# Designing an antibody Fv against a bacterial endonuclease

The target was a bacterial endonuclease: MWFCYIVKCSDSSYYVGITKDLESRVSEHNAGYGSAYTAARRPVRLLWYEEHETRSSATKREGQIKRWRRAQKETLIAERSHSPV

The starting Fv, with heavy and light chains each numbered sequentially: VH: QVKLQQSGAEFVKAGASVKLSCKTSGYSSSRAESHWVKQSPGQGLEWIGEIEPVLNELNYNQKFKGKATLTVDKSSSTAYMHLNSLTSEDSAVYYCTSNYQSHSSWGQGTTVTVSS VL: DIELTQSPLSLPVSLGDQASISCTSSQSLLLLESLDGLHWYLQKPGQSPKLLIYTASNRYSGVPDRFSGSGSGTDFTLKISRVEAADLGIYFCSQSLQNPVTFGGGTKLEIK

All structures and binding effects described here came from computation, not experiment.

## Light S96G

Light S96, in CDR-L3, rested against target H82 and hydrogen-bonded to its backbone. Replacing it with glycine lowered computed binding, and the starting design remained the running best. The variant had no reliable pose, so the cause was uncertain. Glycine removes the hydroxyl and adds backbone flexibility, and either could have loosened the hold on H82.

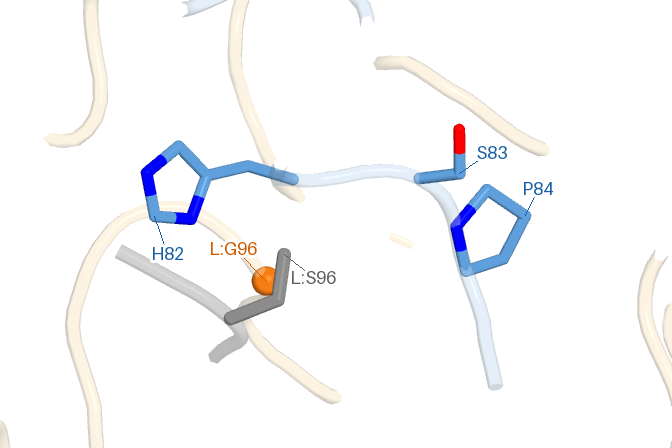
Light S96G is shown with target H82, S83 and P84, with the old side chain gray, the new one orange and target residues blue. Dashes in these pictures mark polar contacts in a single prediction; the text goes by what most predictions agree on, which may be fewer bonds.

## Heavy R31I

Heavy R31, in CDR-H1, lay against target F3 and formed a salt bridge with target E51. With isoleucine there, computed binding went up, and this became the running best.

I31 touched target Y49 instead. Heavy E52 gained a hydrogen bond to Y49, and heavy N99 and Q101 gained contacts with target P84 and E50. Heavy Y27 left target M1, and heavy S104 lost its bond to target V85. The more compact side chain probably let neighbouring loops settle in a way that outweighed the salt bridge.

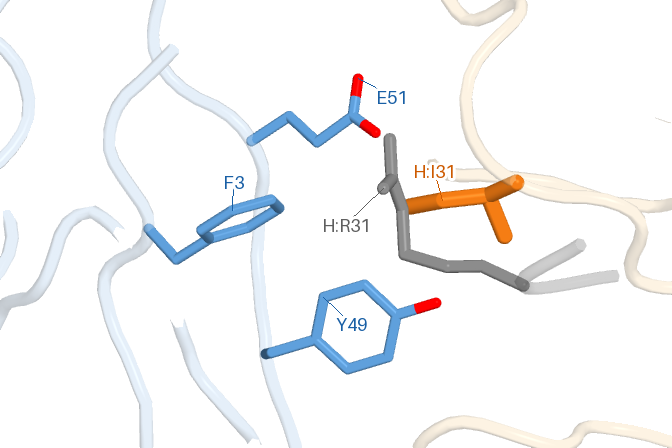
Heavy R31I is shown with target F3, Y49 and E51.

## Heavy L55Y

Heavy L55, in CDR-H2, nestled among target L46, L47, Y49 and R80. A change to tyrosine sent computed binding down and was not kept.

The tyrosine retained those partners, reached target W48 and hydrogen-bonded to the Y49 backbone, while light S96 gained a bond to target S83. However, heavy E52 lost its bond to Y49. The larger ring may have disturbed an arrangement that suited leucine's shape.

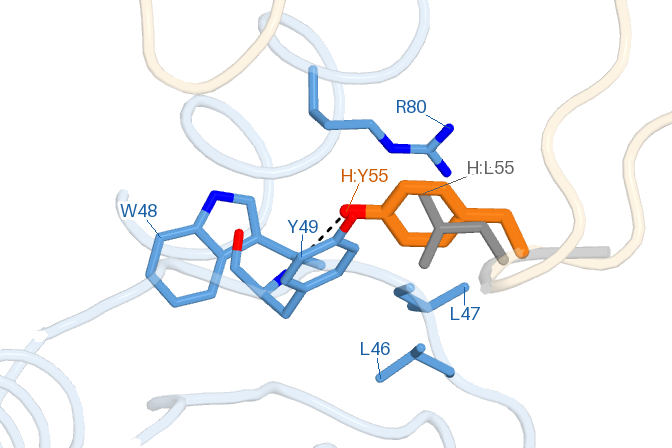
Heavy L55Y is shown with target L46, L47, W48, Y49 and R80.

## Light Y54D

Light Y54, a framework residue, leaned on target P84. Computed binding rose when it became aspartate, and the change joined heavy R31I in the running best. D54 still touched P84 and nothing else shifted, so the contacts did not explain the gain. An aromatic ring appeared unnecessary here.

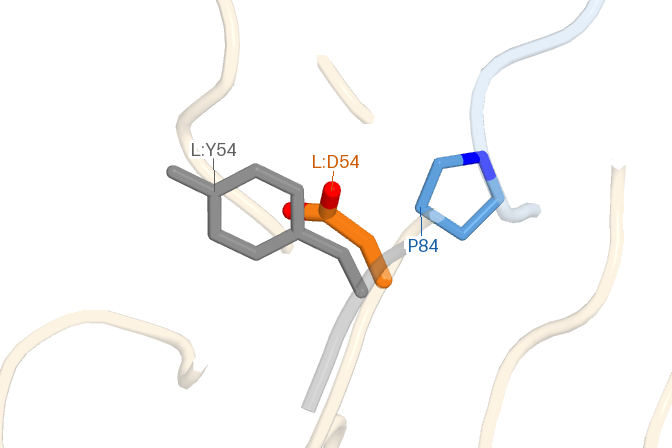
Light Y54D is shown with target P84.

## Heavy I31R

Heavy I31 only grazed target Y49 in the running best, and this trial restored the original arginine. Computed binding fell sharply, so isoleucine stayed.

Arginine recovered its contact with target F3 and its salt bridge with target E51. Meanwhile, heavy E52 lost its bond to Y49, heavy N99 its packing against target P84, and heavy Q101 its bond to the E51 backbone. The salt bridge seemed to come at the expense of interactions made by the other heavy loops.

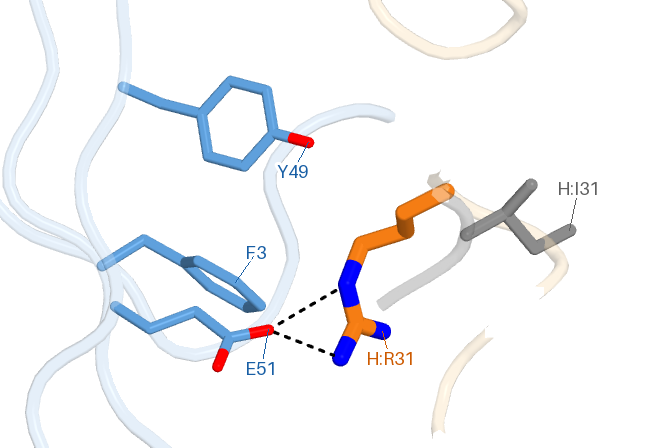
Heavy I31R is shown with target F3, Y49 and E51.

## Heavy H35Y

Heavy H35, in CDR-H1, sat against V85, the last residue of the target sequence. Tyrosine brought a large drop in computed binding and was discarded. No dependable pose emerged. Since both antibody chains closed around V85, the bigger ring may have crowded the space it occupied.

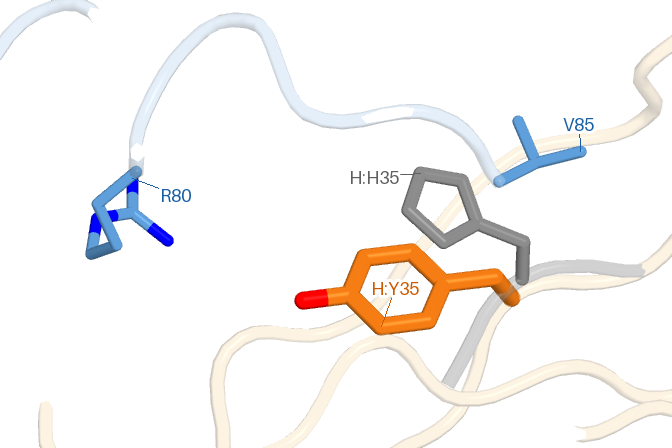
Heavy H35Y, laid onto the earlier design's pose, is shown with target R80 and V85.

## Heavy S28P

Heavy S28, in CDR-H1, made only faint contact with target M1 and E51. With proline in its place, computed binding stayed about level, and the running best kept serine. P28 rested against E51, suggesting that this peripheral site could accept a small, rigid residue without profiting from it.

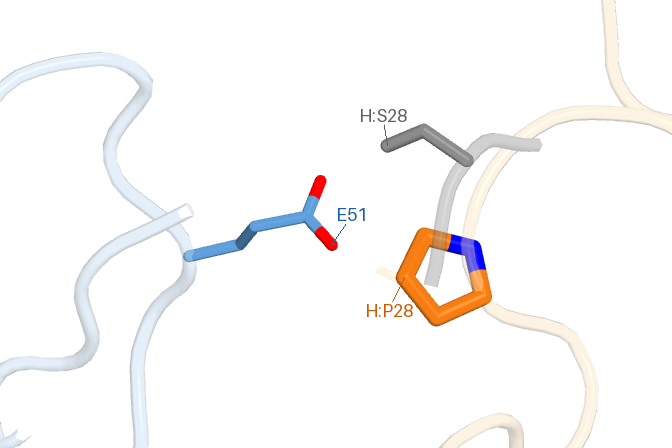
Heavy S28P is shown with target E51, with the old binder laid onto the new pose.

## Heavy E33K

Heavy E33, in CDR-H1, formed a salt bridge with target R80. Reversing its charge with lysine left computed binding essentially unchanged, and the change was not adopted.

K33 only brushed target R80 and S81. Heavy E52 took up a salt bridge with R80, while heavy E57 lost one. The availability of another glutamate probably cushioned the reversal.

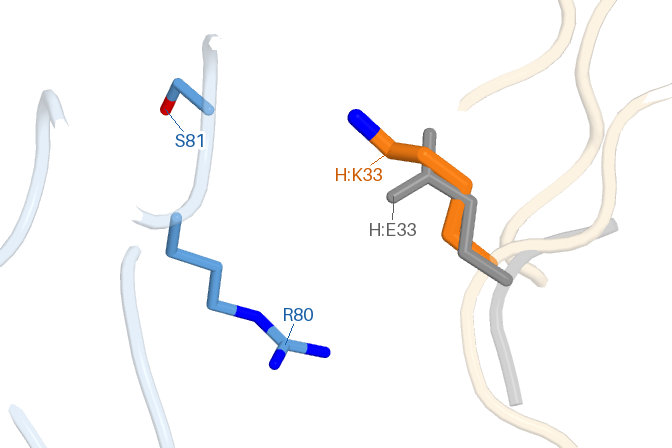
Heavy E33K is shown with target R80 and S81.

## Light H39Y

Light H39, in CDR-L1, lay against target P84. Computed binding went down with tyrosine, so histidine remained.

Y39 touched target S83 and P84 and hydrogen-bonded to the backbone of target H82. Light S96 shifted its bond from the H82 backbone to that of S83, heavy N99 lost its bond to P84, and light D54 lost contact with P84. The longer side chain appeared to displace the target's tail from its existing partners.

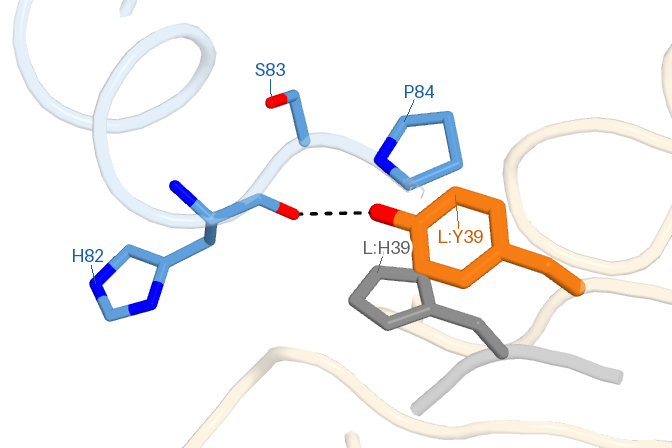
Light H39Y is shown with target H82, S83 and P84.

## Heavy S28Y

This trial returned to heavy S28, with its marginal contacts to target M1 and E51, and introduced tyrosine. Computed binding dropped steeply, and the running best stood. The pose was too uncertain to interpret. Given that proline was tolerated, bulk was a more plausible cause than loss of serine's hydroxyl.

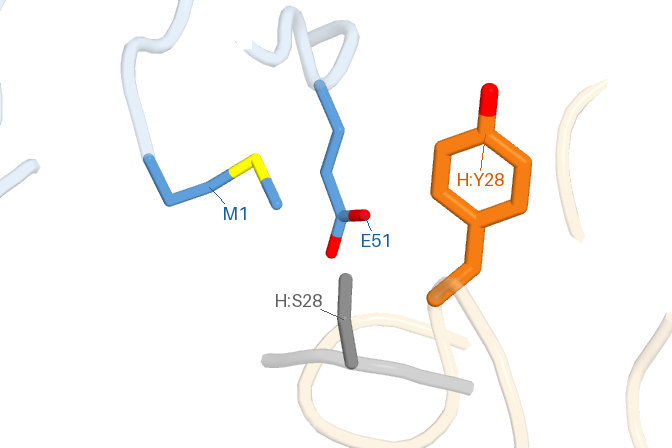
Heavy S28Y, laid onto the earlier design's pose, is shown with target M1 and E51.

## Heavy V54P

Heavy V54, in CDR-H2, pressed against target Y49. Substituting proline drove computed binding far down, and valine was retained. The variant could not be placed with confidence. Proline restricts the backbone and lacks an amide hydrogen, so it may have distorted the loop that also carried heavy E52 and L55.

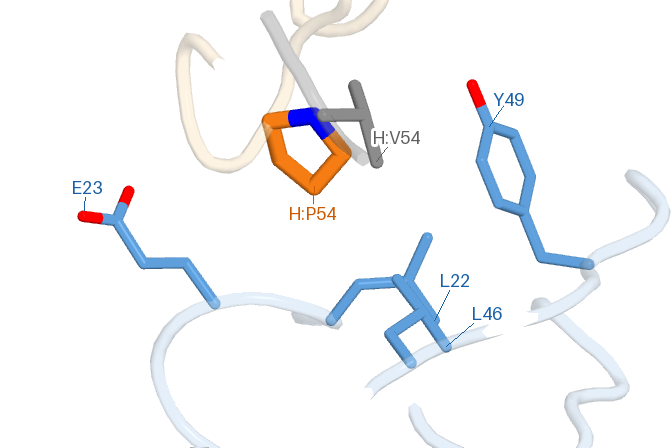
Heavy V54P is shown with target L22, E23, L46 and Y49.

## Light G37I

Light G37, in CDR-L1, had no consistent contact with the target. Isoleucine raised computed binding and was carried forward in the running best, alongside heavy R31I and light Y54D.

I37 lay against target H82. Light S96 gained a bond to the backbone of target S83, and light L32 lost contact with target T75. The hydrophobic side chain probably filled unused space beside the histidine. The S83 bond alone was an unlikely explanation, since it had also appeared with heavy L55Y and light H39Y.

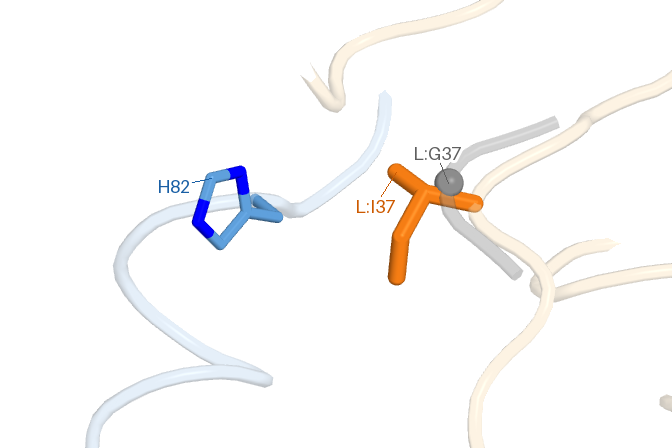
Light G37I is shown with target H82.

## Heavy I31W

Heavy I31, now just skimming target Y49 and E51, was changed to tryptophan. The result was lower computed binding, and isoleucine stayed.

Despite its size, W31 made only slight contact with Y49. Heavy L55 and E57 both lost their interactions with target R80, which paired with heavy E52 instead. As with arginine, a large side chain here seemed to unsettle neighbouring contacts.

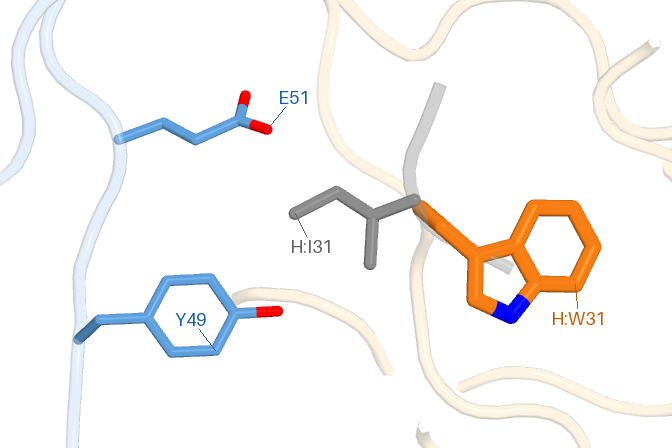
Heavy I31W is shown with target Y49 and E51.

## Heavy L55I

Heavy L55 still contacted target L46, L47, Y49 and R80 when it was exchanged for its isomer, isoleucine. Computed binding declined, and the change was dropped.

I55 kept L46 and Y49 but no longer reached L47 or R80. A new salt bridge between heavy K74 and target E23 did not compensate. Together with the tyrosine result, this suggested that the patch favored leucine's particular shape over hydrophobicity in general.

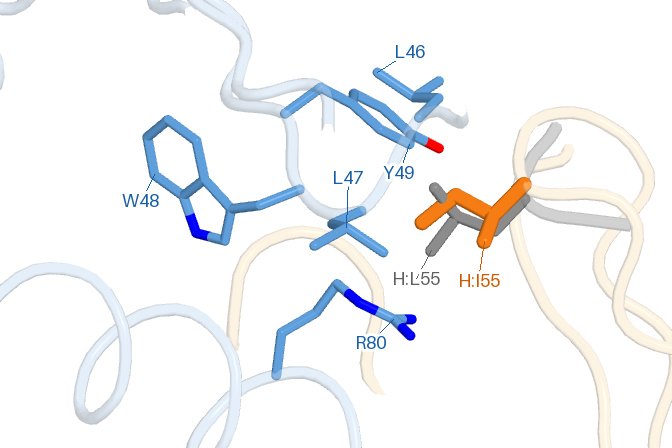
Heavy L55I is shown with target L46, L47, W48, Y49 and R80.

## Heavy E57W

Heavy E57, in CDR-H2, formed a salt bridge with target R80. Tryptophan moved computed binding neither clearly up nor down, so the running best kept glutamate.

W57 lay across target R80 and S81, while heavy E33 and E52 formed salt bridges with R80. Heavy N99 lost its bond to the backbone of target P84. These gains and losses may have cancelled, with nearby glutamates again covering for the missing charge.

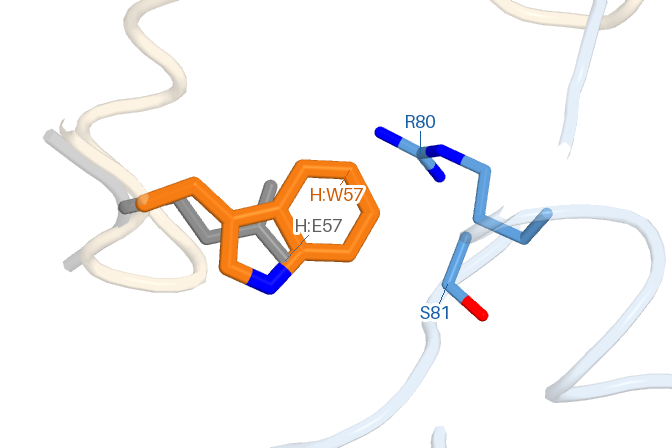
Heavy E57W is shown with target R80 and S81.

## Light S96A

Light S96 hydrogen-bonded to the backbones of target H82 and S83, and also bonded to H82 through its own backbone. With alanine, computed binding went down, and serine remained.

A96 kept only the bond made by its own backbone. Light H39 gained a bond to H82 and contact with S83, and light Y41 packed against target V85, but these did not offset the loss. Since glycine also fared worse, the serine hydroxyl was the likely requirement.

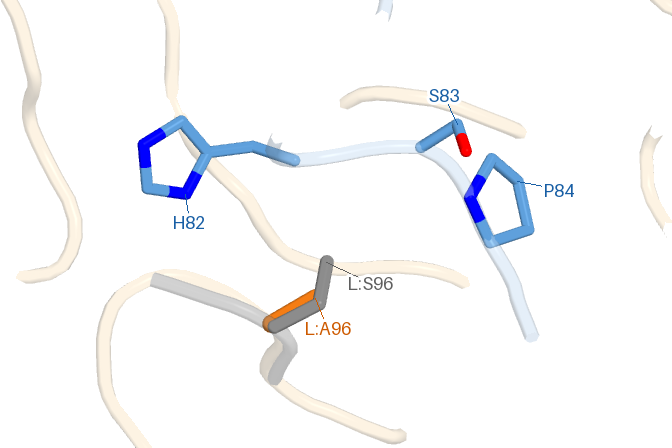
Light S96A is shown with target H82, S83 and P84.

## The resulting design

The overall best combined heavy R31I, light Y54D and light G37I. Its computed binding was far above that of the starting design, and its interface was predicted with confidence.

Its sequence was: VH: QVKLQQSGAEFVKAGASVKLSCKTSGYSSSIAESHWVKQSPGQGLEWIGEIEPVLNELNYNQKFKGKATLTVDKSSSTAYMHLNSLTSEDSAVYYCTSNYQSHSSWGQGTTVTVSS VL: DIELTQSPLSLPVSLGDQASISCTSSQSLLLLESLDILHWYLQKPGQSPKLLIDTASNRYSGVPDRFSGSGSGTDFTLKISRVEAADLGIYFCSQSLQNPVTFGGGTKLEIK

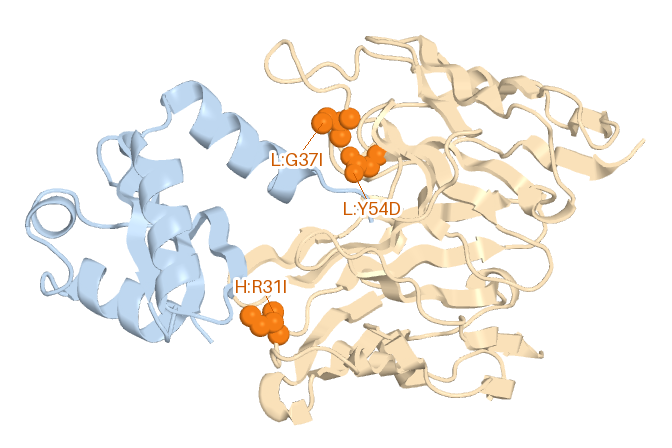
The whole final complex is shown with the target pale blue, the binder pale orange and the side chains that differ from the start as orange spheres.

## What this target wants from a binder

The predictions favored a close fit around the target's tail, H82 to V85. Target H82 suited aliphatic neighbours at light L31 and I37, with a small hydroxyl side chain at light 96 to bond to the tail's backbone. Target P84 lay against light H39, L51 and D54 and heavy N99. Target V85 was enclosed by heavy H35 and W106 and light V101 and F103, with light Y41 bonding to its backbone. Of these, light 39 and heavy 35 both favored histidine over tyrosine, and light 54 favored aspartate over tyrosine.

On the target's strand from L46 to E51, the predictions favored moderate-sized aliphatic residues: isoleucine at heavy 31, valine at heavy 54 and specifically leucine at heavy 55. Heavy E52 supplied a hydrogen bond to target Y49, and heavy Y100 and Q101 bonded to target E51, though these positions were not varied. Target R80 consistently found a glutamate partner in the trials at heavy 33 and 57, and either of those could be replaced singly with little effect.

The predictions argued against arginine or tryptophan at heavy 31, tyrosine at heavy 28, proline at heavy 54 and removal of the hydroxyl at light 96. A new salt bridge or hydrogen bond was generally a poor trade when it cost neighbouring residues their contacts.